Client: The target is a DUF211 domain-containing protein from Thermofilaceae.

Target sequence: MSARITRLLIDALKPRDVSVVEIARTLINLDSVARVEINVAEVDVKTETLKISLEGSHLDIREIEAALEKYATVIRSIDFVAAEK

Starting antibody Fv: VH: DVQLQESGPSLVKPSQTLSLTCSVTGDSITSGRWSWIRKFPGNRLEYMGYVDYSGFTFYNPSLKSRISITRDTSKNQYYLDLNSVTTEDTATYYCANPFRAYWGQGTLVTVSA VL: DIVLTQSPATLSVTPGNSVSLSCRASQSVVILLHWYQQKSHESPRLLIKYADTLLSGIPSRFRGRGRGTRFRLSINSVETEDFGMYFCQQTLEQPRTFGGGTKLEIK

The predicted pose of the binder on its target:
């Protein structure tokens, strides 16, 4: 039986003209997501780096990645994972 | 084994409030999202809204002024109130946690004078 | 709202033959598209989530595919227990929306 993923910290890269508020609204509406916190860590000429903290009981990276794709936002790394039985 | 069961009246008069209860056994409603979904005659499904573990609610904008979803965690129940019903609200009402694939058996509510 | 359009509305098939059902979204749902089966007088039964992932206990004759705006559900060698309604649902945006359904019936 696979472990359940309950927390994730994701490093992601978004275009500068995309709203971090809209990303948060979309993520919190996903069925696997119970809580979202987003910190803007770095701003560059065309992009911004996001640190996205997610909590849930059965987080699914496929769902999260799909929602970020709507905003042309790519996952660069998964920096933290918590799993439970 | 998780079970969801709808209960409430099967007949409601126009302009009244439709009130249903979902009783949940085998899992706690303090975890996840607990939804109401209805199926109209002609097989059209409509997602009505949910209440989540923290008491936060979402309502379909098509129903926002008429719908209320509440819960009682001590009874492990959640509720649907739909105000000012018309015959167009005749449908089979399901309580569900779709993410976990939990569905009640459904209850037909007819709105008729 | 994201509109999901299913076709055909009705599909008649002889058991043993294979079928394919279509769901088209008015805008991309990426892979957040799910398939339900509903038989008469039963609640919906989730068959496939995230376009292509079978739920535990669902027969392998069911297969989903698609991404973006175009999705299909295939049933290889239809069995008599497969007749009923099939709905797609998207979960990318609120409100969640369902397709109008495809009725699978015996030819």
């Amino acid at each position: 039986m696979s472990a359940r993923i309950t927390r994730l910290l994701i490093d992601a890269l978004k275009p500068r003209d995309v709203s971090v508020v809209e990303i948060a609204r979309t993520l919190i509406n996903l069925d696997s997501v119970a809580r979202v916190e987003i910190n803007v860590a770095e701003v560059d000429v065309k992009t911004e780096t996001l640190k996205i903290s997610l909590e849930g009981s059965h987080l699914d990276i496929r769902e999260i990645e799909a929602a970020l794709e709507k905003y042309a936002t790519v996952i660069r790394s998964i920096d933290f994972v918590a799993a439970e039985k | 084994d998780v079970q969801l069961q709808e209960s409430g009246p099967s007949l409601v008069k126009p302009s009244q409030t439709l009130s249903l209860t979902c009783s949940v056994t085998g899992d706690s409603i303090t975890s996840g999202r607990w939804s109401w979904i209805r199926k109209f005659p002609g097989n059209r499904l409509e997602y009505m809204g949910y209440v989540d573990y923290s008491g936060f609610t979402f309502y379909n904008p098509s129903l926002k002024s008429r719908i209320s979803i509440t819960r009682d965690t001590s009874k492990n129940q959640y509720y649907l109130d739909l105000n000012s019903v018309t015959t167009e609200d005749t449908a089979t009402y399901y309580c569900a946690n779709p993410f976990r694939a939990y569905w009640g058996q459904g209850t037909l509510v007819t709105v008729s004078a | 709202d994201i509109v999901l359009t299913q076709s055909p509305a009705t599909l008649s098939v002889t058991p043993g033959n294979s079928v394919s059902l279509s769901c088209r979204a008015s805008q991309s749902v990426v892979i957040l598209l799910h398939w339900y089966q509903q038989k008469s007088h039963e609640s919906p039964r989730l068959l496939i989530k995230y376009a292509d992932t079978l739920l535990s206990g669902i027969p392998s004759r069911f297969r989903g595919r698609g991404r973006g705006t175009r999705f299909r559900l295939s049933i290889n060698s239809v069995e008599t227990e497969d007749f009923g309604m099939y709905f797609c649902q998207q979960t990318l945006e609120q409100p969640r929306t369902f397709g109008g359904g495809t009725k699978l019936e015996i030819k």

Consultant: All structures and outcomes here come from computational prediction, and real binding may differ.

Client: Numbering the heavy chain (HC) and light chain (LC) each sequentially, what does aspartate in place of HC Gly32, in CDR-H1, do?

Consultant: It is predicted to boost binding and becomes the running best. Glycine had no steady contact, while aspartate just reaches the target's Ser57 and His58, perhaps giving that polar loop a partner.

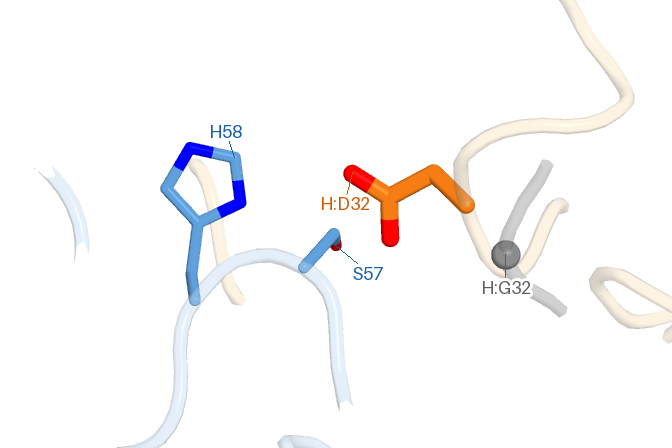
Aspartate in place of HC Gly32 near the target's Ser57 and His58, with old side chains gray, new ones orange and target residues blue. Throughout, dashed lines are the polar contacts of just the one model drawn; the text follows the consensus of the predictions, so the two can differ.

Client: Next door, lysine in place of HC Arg33?

Consultant: The modelled interface improves, so lysine is carried forward. Arginine formed a salt bridge with the target's Asp31 and a hydrogen bond to its Leu30 backbone. Lysine gives up the bridge but bonds to the backbone of Ile28, Leu30 and Val33 and rests against Asn29. Its compact charged tip probably fits better among those carbonyls. HC Asp32 and Tyr50 also gain hydrogen bonds, to the target's Ser57 and Asn29 respectively.

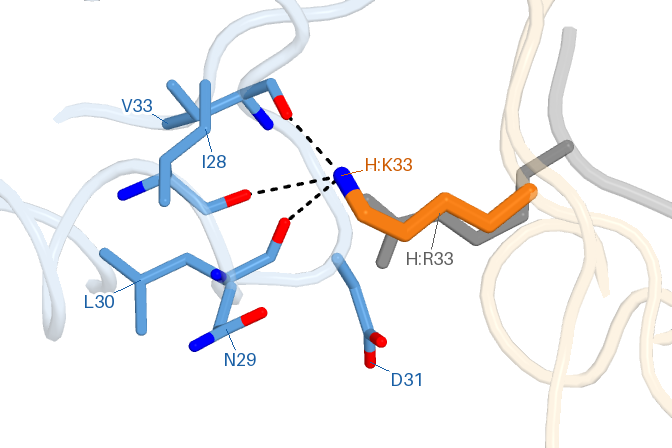
Lysine in place of HC Arg33, with target residues Ile28 to Asp31 and Val33.

Client: What about these LC substitutions together: phenylalanine in place of Leu32, arginine in place of Leu92, aspartate in place of Gln94 and tyrosine in place of Arg96?

Consultant: That scores far below the running best, with no reliable placement on the target. The leucines had lain against a target helix, and Gln94 and Arg96 had met the target's Asn29. Losing Arg96's salt bridge to the target's Asp31 could matter, but this round cannot assign blame.

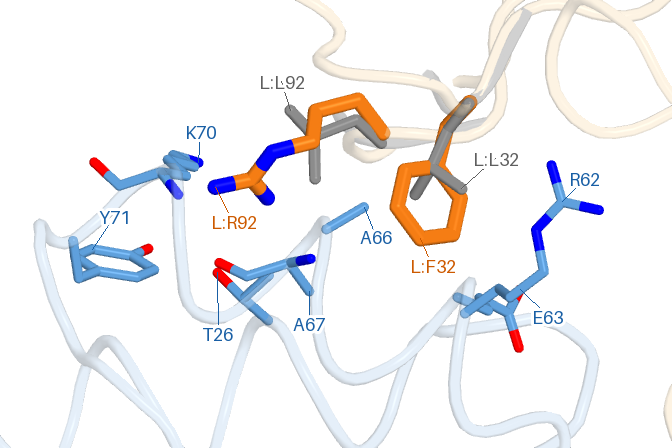
Phenylalanine in place of LC Leu32 and arginine in place of LC Leu92, overlaid on the earlier pose near the target's Glu63, Ala66, Ala67 and Lys70.

Client: And aspartate in place of HC Ser54, tyrosine in place of both HC Phe58 and HC Phe99, and glutamate in place of LC Leu55?

Consultant: The score holds about level, so the running best stays. In CDR-H3, Tyr99 keeps phenylalanine's contacts with the target's Asp31, Ser32 and His58 and adds a hydrogen bond to the His58 backbone. The other new side chains make no steady contact.

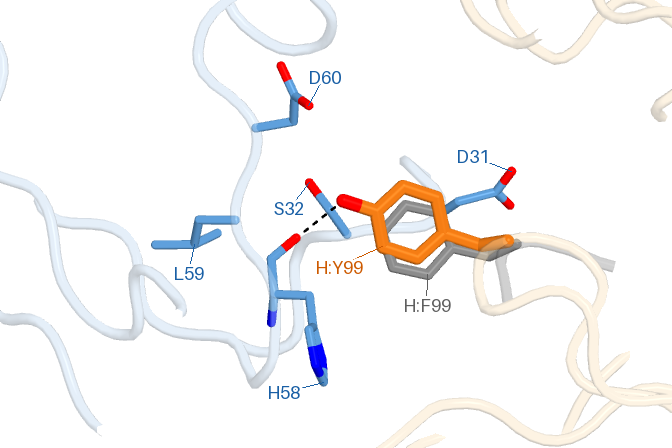
Tyrosine in place of HC Phe99, with the target's Asp31, Ser32, His58 and Asp60.

Client: How about phenylalanine in place of HC Tyr53 and, on LC, leucine in place of Ile31, tryptophan in place of Tyr50 and aspartate in place of Glu93?

Consultant: The modelled interface deteriorates sharply. Lacking tyrosine's hydroxyl, Trp50 loses the hydrogen bond to the target's Asp60, and also the contact with Glu63. Asp93 keeps the salt bridge to the target's Lys70 but packs less. Phe53 still meets the target's Ala34, and Leu31 its Ala66. Trp50 is a plausible cause, though it isn't isolated.

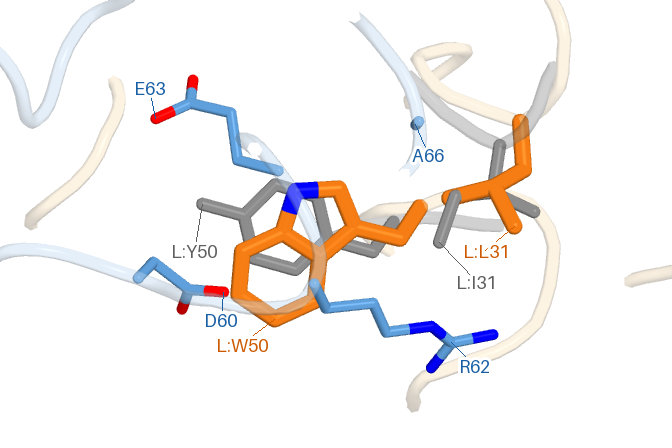
Tryptophan in place of LC Tyr50 and leucine in place of LC Ile31, with the target's Asp60, Arg62, Glu63 and Ala66.

Client: Suppose we take aspartate in place of HC Tyr50 and, on LC, tryptophan in place of Ile31, tyrosine in place of Leu92 and glutamine in place of Arg96?

Consultant: This is predicted to diminish binding greatly, and no dependable pose emerges. It removes the side chains that bonded to the target's Asn29 and Asp31 and adds bulk beside the helix. Either could contribute.

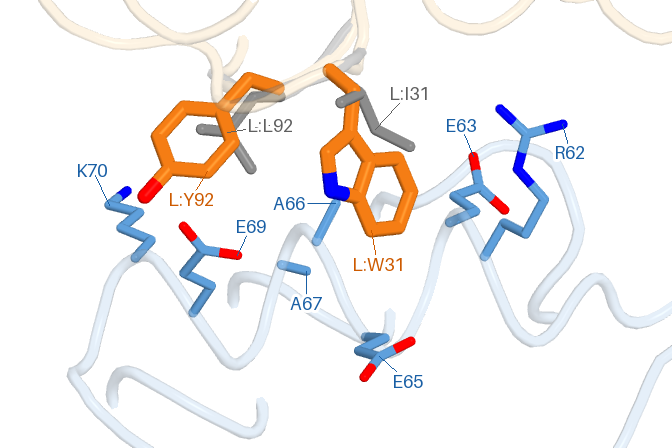
Tryptophan in place of LC Ile31 and tyrosine in place of LC Leu92, overlaid on the earlier pose near the target's Arg62, Ala66, Ala67 and Lys70.

Client: Just arginine in place of HC Ser31?

Consultant: Predicted binding is essentially unchanged, and it isn't kept. Serine had no steady contact. Arginine reaches the target's Ser57 but nears its Arg4, so repulsion may offset the gain.

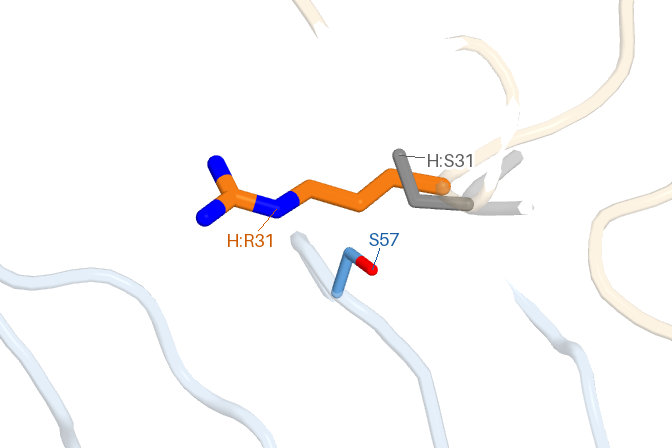
Arginine in place of HC Ser31, beside the target's Ser57.

Client: What does phenylalanine in place of LC Leu32 do alone?

Consultant: It scores far below the running best. This CDR-L1 leucine sat against the target's Glu63 and Ala66, and the ring also reaches Leu30 and Ala67. Despite some gains elsewhere, LC Val30 loses the target's Glu69, LC Tyr50 its packing on Asp60, and HC Lys33 its bond to Ile28. The ring may be too bulky to let its neighbors settle.

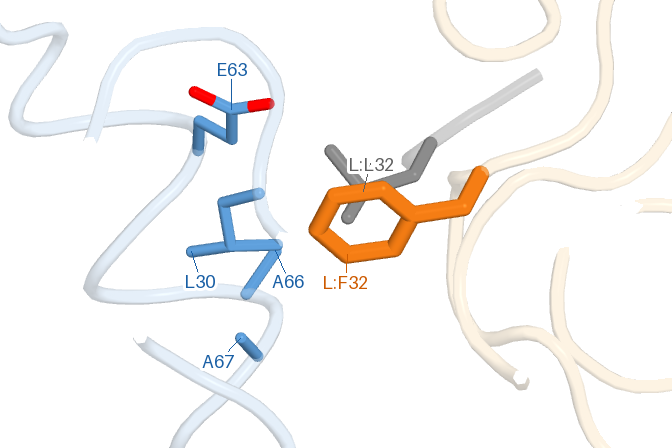
Phenylalanine in place of LC Leu32, with the target's Leu30, Glu63, Ala66 and Ala67.

Client: Nearby, tyrosine in place of LC Val30?

Consultant: The modelled interface deteriorates. Valine touched the target's Ala66 and Glu69, and tyrosine trades Ala66 for Lys70. LC Leu92 loses contact with the target's Ala67 and Lys70, suggesting that the ring crowds it out.

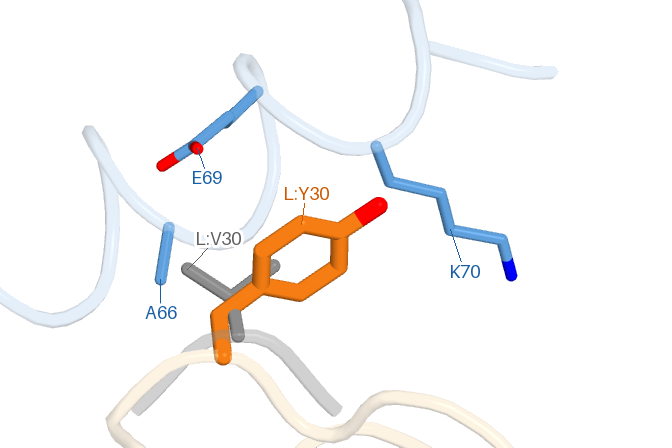
Tyrosine in place of LC Val30, with the target's Ala66, Glu69 and Lys70.

Client: And tyrosine in place of LC Leu32?

Consultant: It is predicted to diminish binding severely, leaving no trustworthy pose. Together with phenylalanine's result, that suggests an aromatic ring fits poorly against the target's Glu63 and Ala66.

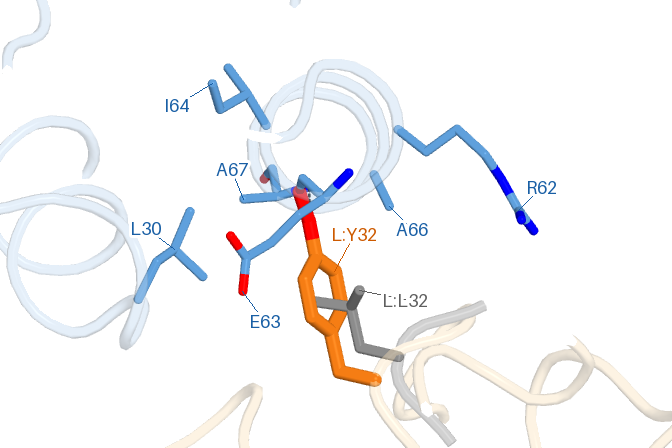
Tyrosine in place of LC Leu32, with the target's Leu30, Glu63, Ala66 and Ala67.

Client: What if arginine in place of HC Ser31 comes with glutamate in place of HC Tyr53, glycine in place of HC Phe56 and arginine in place of LC Gln94?

Consultant: That scores above the running best and replaces it. Arg94 adds a hydrogen bond to the target's Asn29, which glutamine only leaned on. Arg31 lies against the target's Ser57 and like-charged Arg4, Glu53 keeps the contact with its Ala34, and position 56 stays clear. HC Asp32 switches its hydrogen bond to the target's His58, HC Lys33 swaps the Ile28 backbone for Asp31's, and HC Tyr50 releases Asn29. Arg31 alone was neutral, so the gain probably needs at least one of the others.

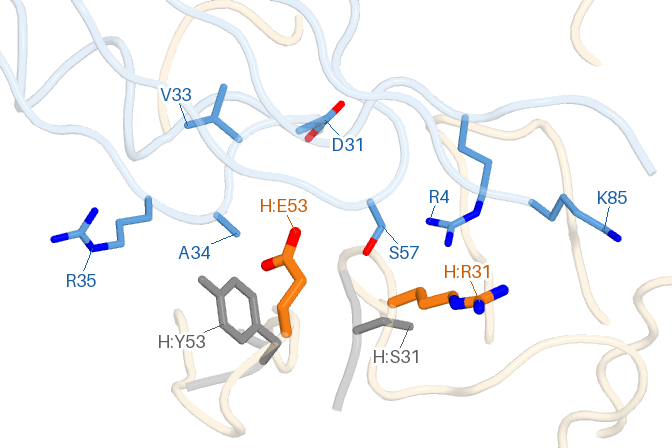
Glutamate in place of HC Tyr53 and arginine in place of HC Ser31, with the target's Arg4, Ala34, Arg35 and Ser57.

Client: From there, histidine in place of HC Lys33?

Consultant: It scores below the running best. Lysine's hydrogen bonds to the target's Leu30, Asp31 and Val33 backbone give way to simple contact with Asp31, and new bonds elsewhere don't compensate. Shorter and mostly uncharged, histidine probably cannot serve those carbonyls.

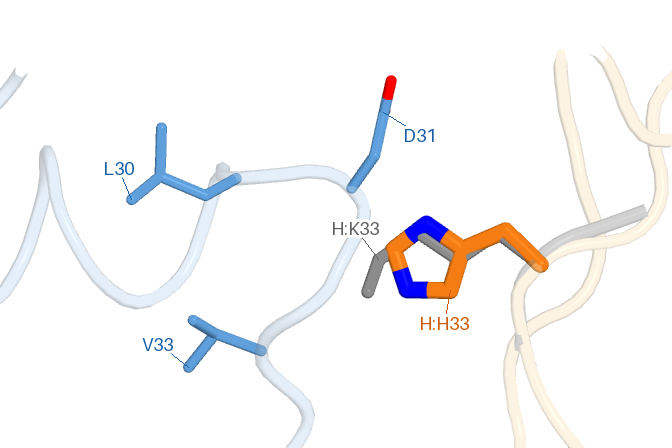
Histidine in place of HC Lys33, with the target's Leu30, Asp31 and Val33.

Client: Valine in place of HC Thr30?

Consultant: The modelled interface is about as good, so threonine stays. It only grazed the target's Ser57, and valine makes no steady contact, so little seems to depend on this position.

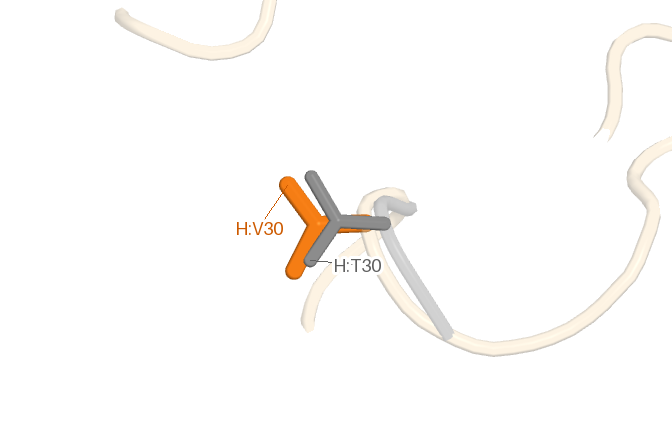
Valine in place of HC Thr30, with no target residue close enough to show.

Client: How about tyrosine in place of each of HC Asp32, HC Phe99 and LC Val30, plus aspartate in place of LC Ile31?

Consultant: The score falls far below the running best. Tyr99 gains a hydrogen bond to the target's Asp60, and LC Asp31 a salt bridge to its Arg62. However, Tyr32 loses the bond to the target's His58, and LC Tyr30 and Leu92 lose its Ala66 and Ala67. Tyr30 was already unfavorable alone, so it probably explains part of the drop.

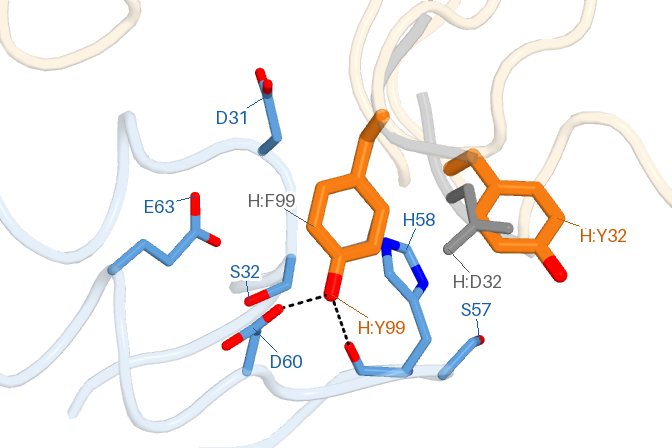
Tyrosine in place of HC Phe99 and HC Asp32, with the target's Asp31, Ser32, His58 and Asp60.

Client: Serine in place of LC Ile31?

Consultant: Predicted binding hardly moves, and isoleucine remains. It rested on the target's Ala66, which serine only brushes, so that contact seems dispensable.

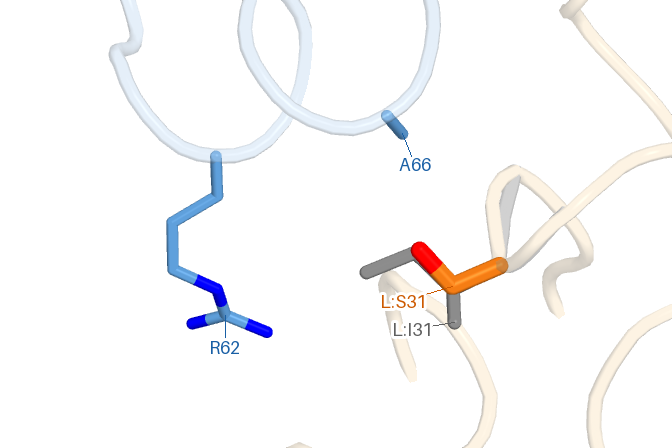
Serine in place of LC Ile31, with the target's Arg62 and Ala66.

Client: And leucine in place of HC Lys33?

Consultant: The modelled interface deteriorates badly. The pose shifts, leaving leucine just grazing the target's Lys70 and Tyr71, while HC Arg31, Asp32 and Glu53 lose packing contacts. Leucine's side chain cannot donate hydrogen bonds, which suggests that lysine's bonds anchored the pose.

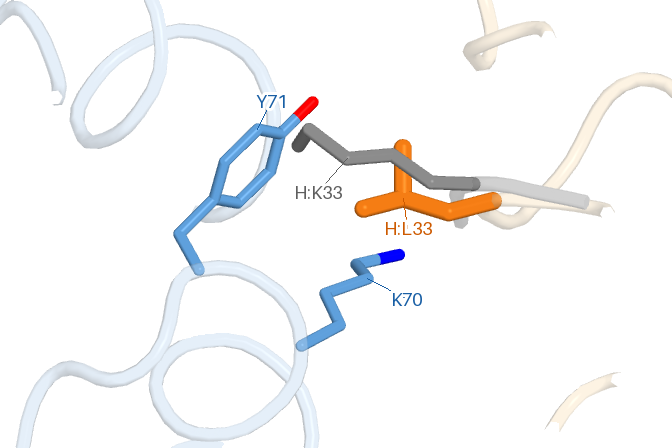
Leucine in place of HC Lys33, with the old binder overlaid on the new pose near the target's Lys70 and Tyr71.

Client: Which design comes out best?

Consultant: The one from round eleven, with HC Arg31, Asp32, Lys33, Glu53 and Gly56 and LC Arg94. It scores far above the start, with a confidently predicted interface.

Its sequence: VH: DVQLQESGPSLVKPSQTLSLTCSVTGDSITRDKWSWIRKFPGNRLEYMGYVDESGGTFYNPSLKSRISITRDTSKNQYYLDLNSVTTEDTATYYCANPFRAYWGQGTLVTVSA VL: DIVLTQSPATLSVTPGNSVSLSCRASQSVVILLHWYQQKSHESPRLLIKYADTLLSGIPSRFRGRGRGTRFRLSINSVETEDFGMYFCQQTLERPRTFGGGTKLEIK

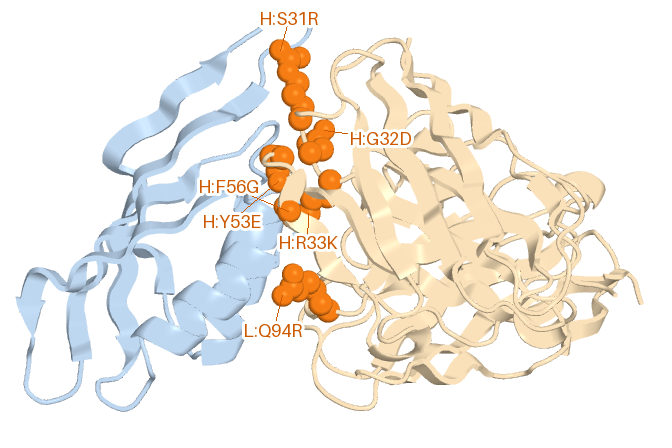
The final complex, with the target pale blue, the binder pale orange and side chains that differ from the start as orange spheres.

Client: So what does this target want from a binder?

Consultant: The predictions favor lysine at HC 33, bonding to the backbone of the target's Leu30, Asp31 and Val33, and aspartate at HC 32 beside its His58. Against the target helix around Ala66, they favor compact aliphatic side chains, namely LC Val30 and Leu32.

Other contacts look worth keeping, though none was tested alone. LC Arg94 and Arg96 engage the target's Asn29 and Asp31, HC Phe99 covers its Asp31 and Ser32, and LC Tyr50 bonds to its Asp60. LC Asp52, Arg67 and Glu93 pair with the target's Arg62, Glu69 and Lys70 respectively.

HC 30 and LC 31 appear more tolerant. The predictions argue against aromatic rings at LC 30 or 32, and against histidine or leucine at HC 33.